Side-chain swaps in a nanobody against a Nocardioides trigger factor family protein

The target is a trigger factor family protein from Nocardioides: MKSAVETLSPTRAKLTVEVPFEELKPSLDAAYQKIAKQINVPGFRRGKVPPQVIDRQVGRGVVLDEAVNDVLPKAYVEALQENNLTPLAQPEIEVTKFEDNDGLEFTAEVDVKPEFELPAYDGIEASVEDLASPTRTSPSRSTRCVSASAP

The starting nanobody, numbered sequentially rather than by an antibody scheme: QVQLVESGGGLVQAGGSLRLSCAASGFTSSIKYMGWYRQAPGKEREFVAAIIRLIGYTYYADSVKGRFTISRDNAKNTVYLQMNSLKPEDTAVYYCAVADDALSLENDDGGYWGQGTQVTVSS

Predicted starting complex, target first:
């Protein structure tokens, strides 16, 4: 697996992750086992359906989709760790390249915690204007902001 | 609830081309599989082509390989079937189908189907 990071802002990153097909194989094997438990095929017990029979019944693309859905969260976590990123929310994931027997490329765009600025953040809290105040968004003059009760 | 609207059918001469479209609306976020099936008069519905929404993987019935191309536009929740080198035996009602699970299409239980669009290929 290879990963690269583009810093979009101090709190947002875009990871590009490349997963070679060899690293997909464990998830592919798991996908076959999962699908084998979900289908009924005459002449086979549930969970004992061989991969070539599964390919005929549901199509290899279905198995590949299961494998990619299994690998995406795992590869994403590994890419975060390799790049020392702390995510603040769920990523926006997009598969950008996929070829059977070739590999997977995806992007993950996510809000992240800045790694090194804890002392600077403590110093920023001195300004009241930095704390987004709803009463200050009124188009009226400051008298409404000073004398008005919260709604 | 998913609603499907097919378009692009019609009458065409053998060797000609048509492009079918199927736009999905409603709860489309769970759709994983999109495809085309067809039914000629007096015959069972048969598979034509399918595409996997996430990875773009495609597969085709042997009878249409090399002549038909399936594609999708995930932003518009739309699947397309480009039909080239049409033959009289391609004459059928073409149905769009989508599902959140491959088993839903195979088990006749779940999945969503369009109303169909007629394709007629004259000799």
């Amino acid at each position: 697996m290879k990963s690269a990071v583009e810093t979009l802002s101090p709190t947002r990153a875009k990871l590009t992750v490349e997963v070679p097909f060899e690293e997909l194989k464990p998830s592919l094997d798991a996908a076959y086992q999962k699908i084998a438990k979900q289908i009924n095929v005459p002449g086979f017990r549930r969970g004992k359906v061989p991969p070539q029979v599964i390919d005929r019944q549901v199509g290899r693309g279905v198995v590949l989709d299961e494998a990619v859905n299994d690998v995406l969260p795992k590869a994403y976590v590994e890419a975060l760790q390799e790049n020392n990123l702390t995510p603040l929310a769920q990523p926006e994931i997009e598969v950008t390249k996929f070829e059977d027997n070739d590999g997977l490329e995806f992007t993950a765009e996510v809000d992240v915690k800045p790694e090194f600025e804890l002392p600077a953040y403590d110093g920023i809290e001195a300004s009241v204007e930095d704390l987004a105040s709803p009463t200050r968004t009124s188009p009226s003059r400051s008298t409404r902001c000073v004398s008005a009760s919260a709604p | 609830q998913v609603q499907l609207v097919e378009s692009g059918g019609g009458l065409v001469q053998a060797g000609g081309s048509l492009r079918l479209s199927c736009a999905a609306s409603g709860f489309t976020s769970s759709i994983k599989y999109m495809g085309w099936y067809r039914q000629a008069p007096g015959k069972e519905r048969e598979f034509v082509a399918a595409i996997i929404r996430l990875i773009g993987y495609t597969y085709y019935a042997d009878s249409v390989k090399g002549r038909f191309t399936i594609s999708r536009d995930n932003a518009k929740n739309t699947v397309y079937l480009q039909m080239n080198s049409l033959k009289p035996e391609d004459t059928a009602v073409y149905y769009c189908a989508v599902a959140d699970d491959a088993l839903s299409l195979e088990n006749d239980d779940g999945g969503y189907w369009g109303q169909g669009t007629q394709v007629t290929v004259s000799s």

All structures here are computed, and each effect on binding is estimated from the modelled interface rather than measured.

1. What does the swap Y59P do in the binder's CDR2? Result: The predicted effect is negative. Y59 only grazes target V58, G61 and V62. Proline rests against G61, but the pose shifts: binder I55 leaves target L64, while binder Y57 and L103 reach target F98 and I35, respectively. The new contacts apparently do not compensate, and the starting design stays.

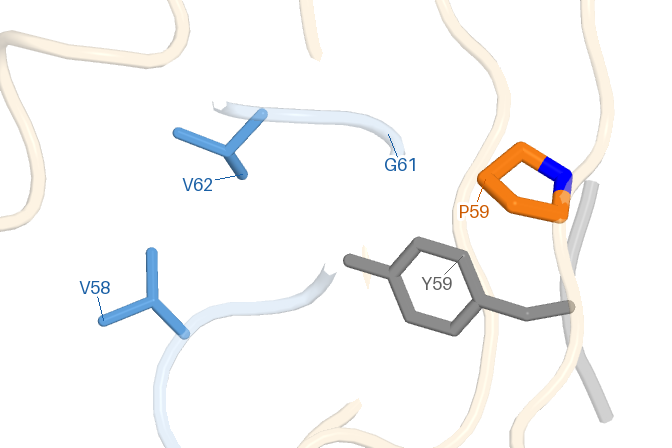
Y59P beside target V58, G61 and V62, with the old side chain gray, the new one orange and target residues blue. Dashes in these pictures mark polar contacts in a single prediction; the text follows the consensus of the predictions, so the two can differ.

2. How does L54M, also in CDR2, fare? Result: Predicted binding is greatly reduced. Leucine touches target V95, on a strand, whereas the methionine variant cannot be placed reliably. Both side chains are hydrophobic, so shape may matter here.

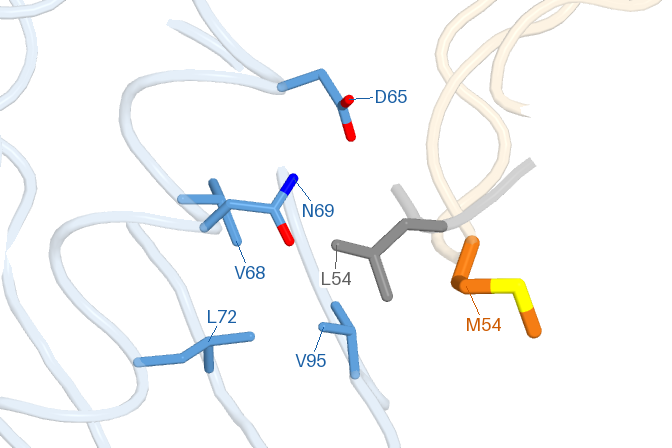
L54M laid onto the earlier pose, near target V68, L72 and V95.

3. What happens when A102Y and S104A enter CDR3 together? Result: The variant comes out ahead in the prediction, and both swaps are carried forward. A102 just brushes target V62, while tyrosine lies against both V58 and V62. Binder position 104 has no stable contact before or after. Fuller coverage of the two helical valines is a plausible reason, though neither swap is tested alone.

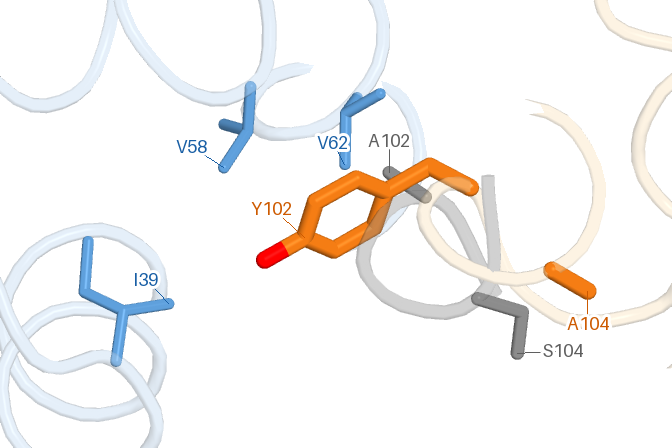
A102Y and S104A, with target I39, V58 and V62.

4. What about I52V in CDR2 with A99D in CDR3? Result: The pair is computed to be strongly unfavorable. I52 contacts target G61 and D65, valine contacts V62 and D65, and binder position 99 makes no lasting contact either way. As the pose shifts, binder L54 loses target V95, binder Y102 trades target V58 for E66, and binder Y57 gains target F98. Either swap could be responsible.

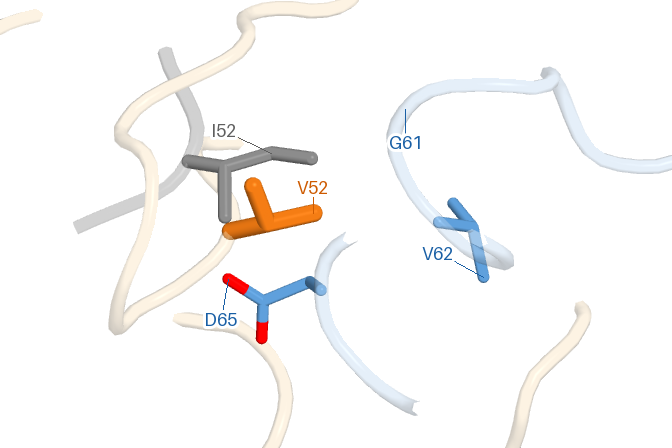
I52V beside target G61, V62 and D65.

5. Does shortening a CDR2 side chain with I55V matter? Result: The predicted effect is strongly negative. I55 nestles among target L64, D65, V68 and F98, and with valine no dependable pose emerges. Isoleucine's extra carbon may be needed to fill this mostly hydrophobic patch between helix and strand.

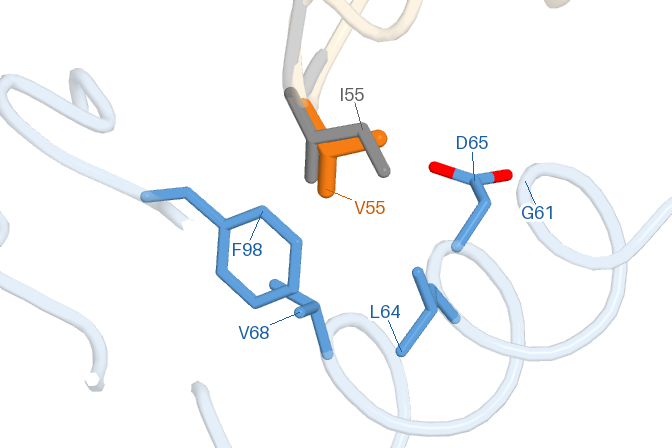
I55V laid onto the earlier pose, near target L64, D65, V68 and F98.

6. What follows from putting a charge in CDR2 with I52E? Result: This variant falls far behind the best design so far in the prediction. Isoleucine lies against target G61 and D65, but the glutamate variant has no trustworthy placement. Repulsion from the acidic D65 is a reasonable inference.

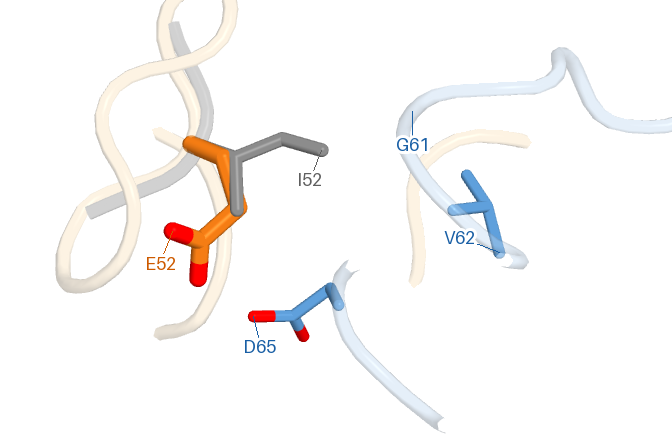
I52E laid onto the earlier pose, near target G61, V62 and D65.

7. How does an aromatic ring, I52Y, do at the same position? Result: Predicted binding is sharply reduced. The complex becomes too uncertain to show what replaces isoleucine's contacts with target G61 and D65. The ring may be too bulky so close to the helix.

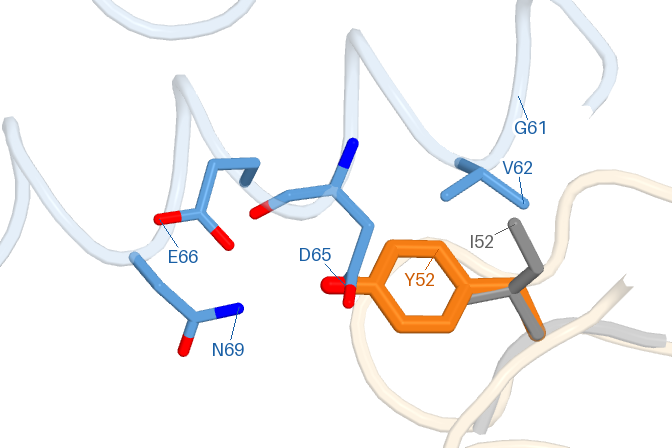
I52Y laid onto the earlier pose, near target G61, D65 and N69.

8. What is the effect of L54I in CDR2 plus Y102K in CDR3? Result: It is computed to be highly unfavorable. In the best design so far, L54 touches target L72 and V95, and Y102 covers target V58 and V62. The variant finds no convincing pose. Altered branching at 54 or a charge beside the valines could be the cause.

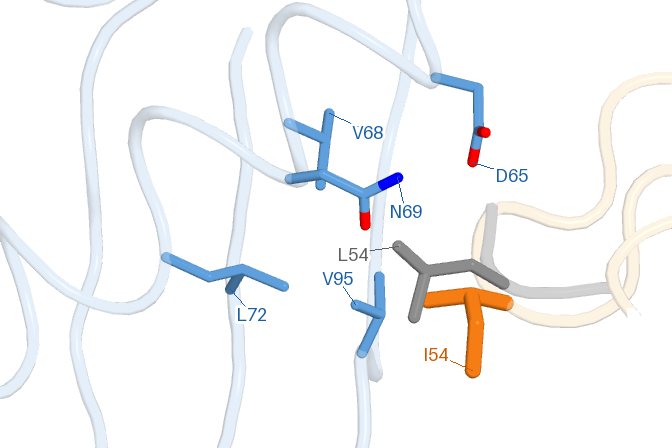
L54I with target V68, L72 and V95.

9. How do I52W and Y59F work together in CDR2? Result: They come out far behind in the prediction, with no reliable pose. In the best design so far, Y59 hydrogen-bonds to the backbone of target G61 and V62, and phenylalanine lacks its hydroxyl. Tryptophan may also crowd target G61 and D65, where I52 sits. The two effects cannot be separated.

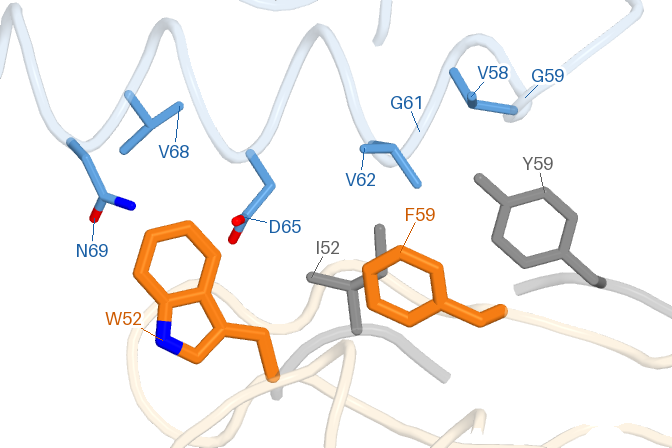
I52W and Y59F, with target G61, V62 and D65.

10. What if two binder tyrosines change, through Y57L in CDR2 and Y102M in CDR3? Result: The predicted effect is large and negative. Y57 leans on target G61 and L64, and Y102 on target V58 and V62; without them, the binder's placement is uncertain. Losing either broad ring might explain this.

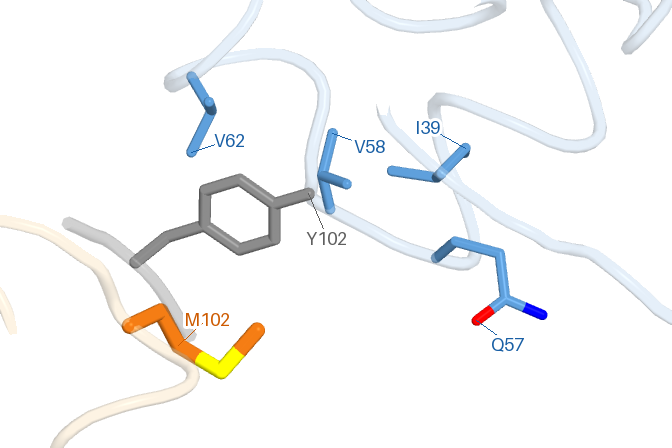
Y102M laid onto the earlier pose, near target I39, V58 and V62.

11. What does Y102L do alone in CDR3? Result: Predicted binding is essentially unchanged, and tyrosine is retained. Leucine keeps the contact with target V62 and meets D65 instead of V58. This suggests that position 102 can use hydrophobic bulk without an aromatic ring.

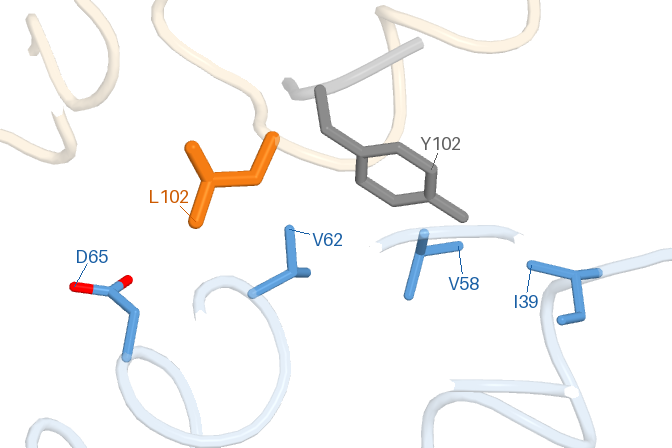
Y102L beside target V58, V62 and D65.

12. How does I52E fare alongside Y59L in CDR2? Result: The combination is computed to be very unfavorable, and no clear pose forms. Leucine cannot reproduce tyrosine's hydrogen bonds to the backbone of target G61 and V62, and glutamate puts an acid where isoleucine meets target D65. I52E already has a large predicted cost alone, so the share of Y59L is unknown.

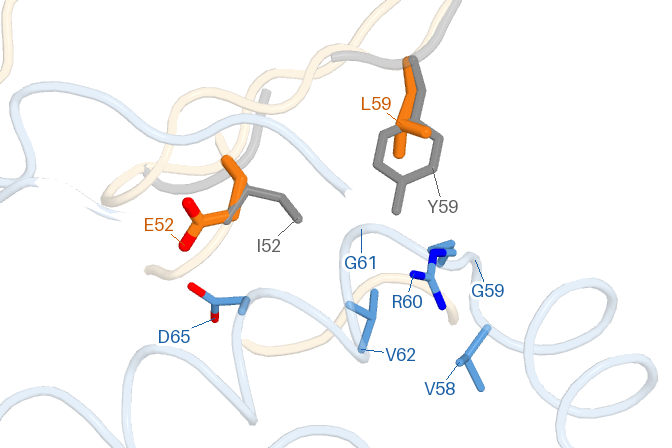
Y59L and I52E laid onto the earlier pose, near target G61, V62 and D65.

13. Do N107G and G110P, farther along CDR3, make a difference? Result: The variant is about level in the prediction and is not carried forward. Neither position holds a contact with the target before or after, which may explain the tolerance.

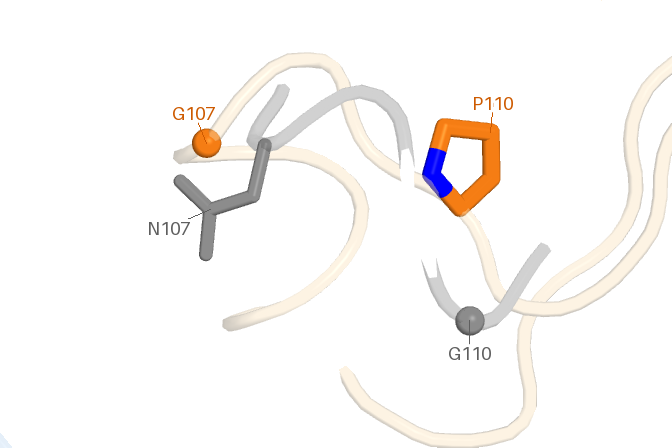
N107G and G110P, with no target residue close enough to draw.

14. What comes of placing serine in CDR2 with I52S? Result: Predicted binding is greatly improved, making this the best design so far. Where isoleucine rests against target G61 and D65, serine hydrogen-bonds to D65, and the binder adopts a different pose. A small donor plausibly suits this carboxylate: valine cannot donate from its side chain, glutamate carries like charge, and tyrosine and tryptophan are much larger.

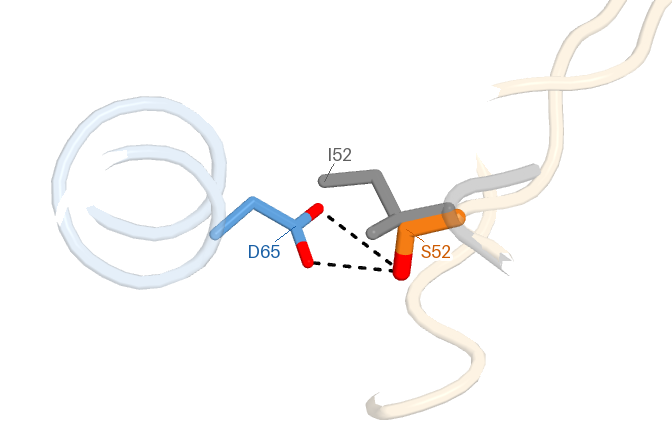
I52S beside target D65, with the old binder laid onto the new pose.

15. What do S29N in CDR1 and Y59K in CDR2 bring? Result: Their predicted effect is strongly negative, and neither is kept. Position 29 has no persistent target contact in either form. Y59 now lies against target G61 and V62 and hydrogen-bonds to D65 and the G61 backbone; lysine instead bonds to the V58 backbone. The pose shifts, with binder Y33 exchanging its hydrogen bond to target N69 for one to D65, binder Y57 leaving target L64 and D65 for V62, and binder L103 gaining target I39. The loss of tyrosine seems the likelier cause, but it is not isolated.

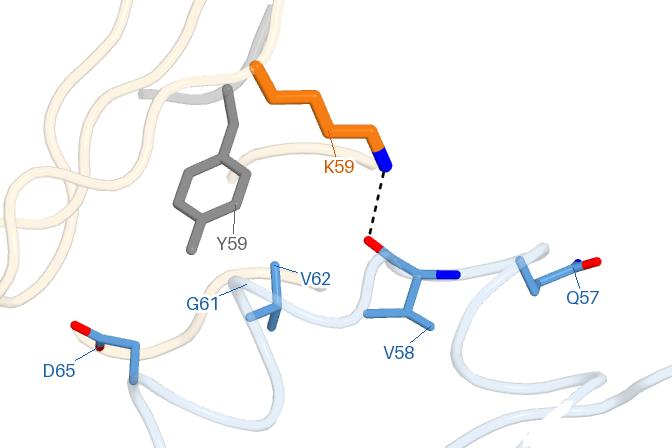
Y59K beside target V58, G61, V62 and D65.

The best design overall carries I52S, A102Y and S104A, and comes out far ahead of the start in the prediction, with a confidently modelled interface: QVQLVESGGGLVQAGGSLRLSCAASGFTSSIKYMGWYRQAPGKEREFVAAISRLIGYTYYADSVKGRFTISRDNAKNTVYLQMNSLKPEDTAVYYCAVADDYLALENDDGGYWGQGTQVTVSS

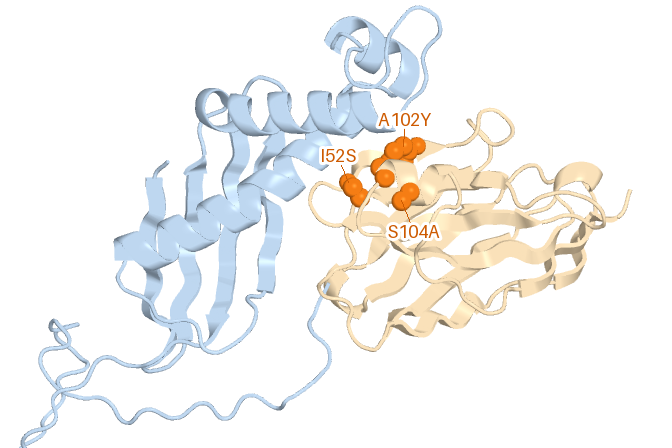
The whole final complex, with the target pale blue, the binder pale orange and side chains that differ from the start as orange spheres.

The predictions favor a binder that combines hydrogen bonds and hydrophobic contacts along the target's helical stretch from G61 to N69. In CDR2, they favor a small donor, serine, at 52 and tyrosine at 59, both bonding to target D65. Binder I55 supplies hydrophobic bulk against target D65, V68, V95 and F98, Y57 covers target G61, L64, D65 and F98, and L54 now rests on target N69. In CDR3, a sizable hydrophobic side chain suits position 102, over target V62, with tyrosine and leucine comparable in the earlier pose.

Other modelled contacts come from positions that are never varied. Binder K32 touches target N69, Y33 hydrogen-bonds to target E66 and N69, and L103 meets target I35 and Q38. Binder D101 forms a salt bridge with target K34 and a hydrogen bond with Q38, though it lies near the like-charged E66.

The predictions argue against acidic or aromatic residues at binder position 52, proline at 59, and even the mild-looking swaps L54M and I55V. Other replacements of L54, Y57 and Y59 also fall behind, but only in pairs, so the case against each is less certain.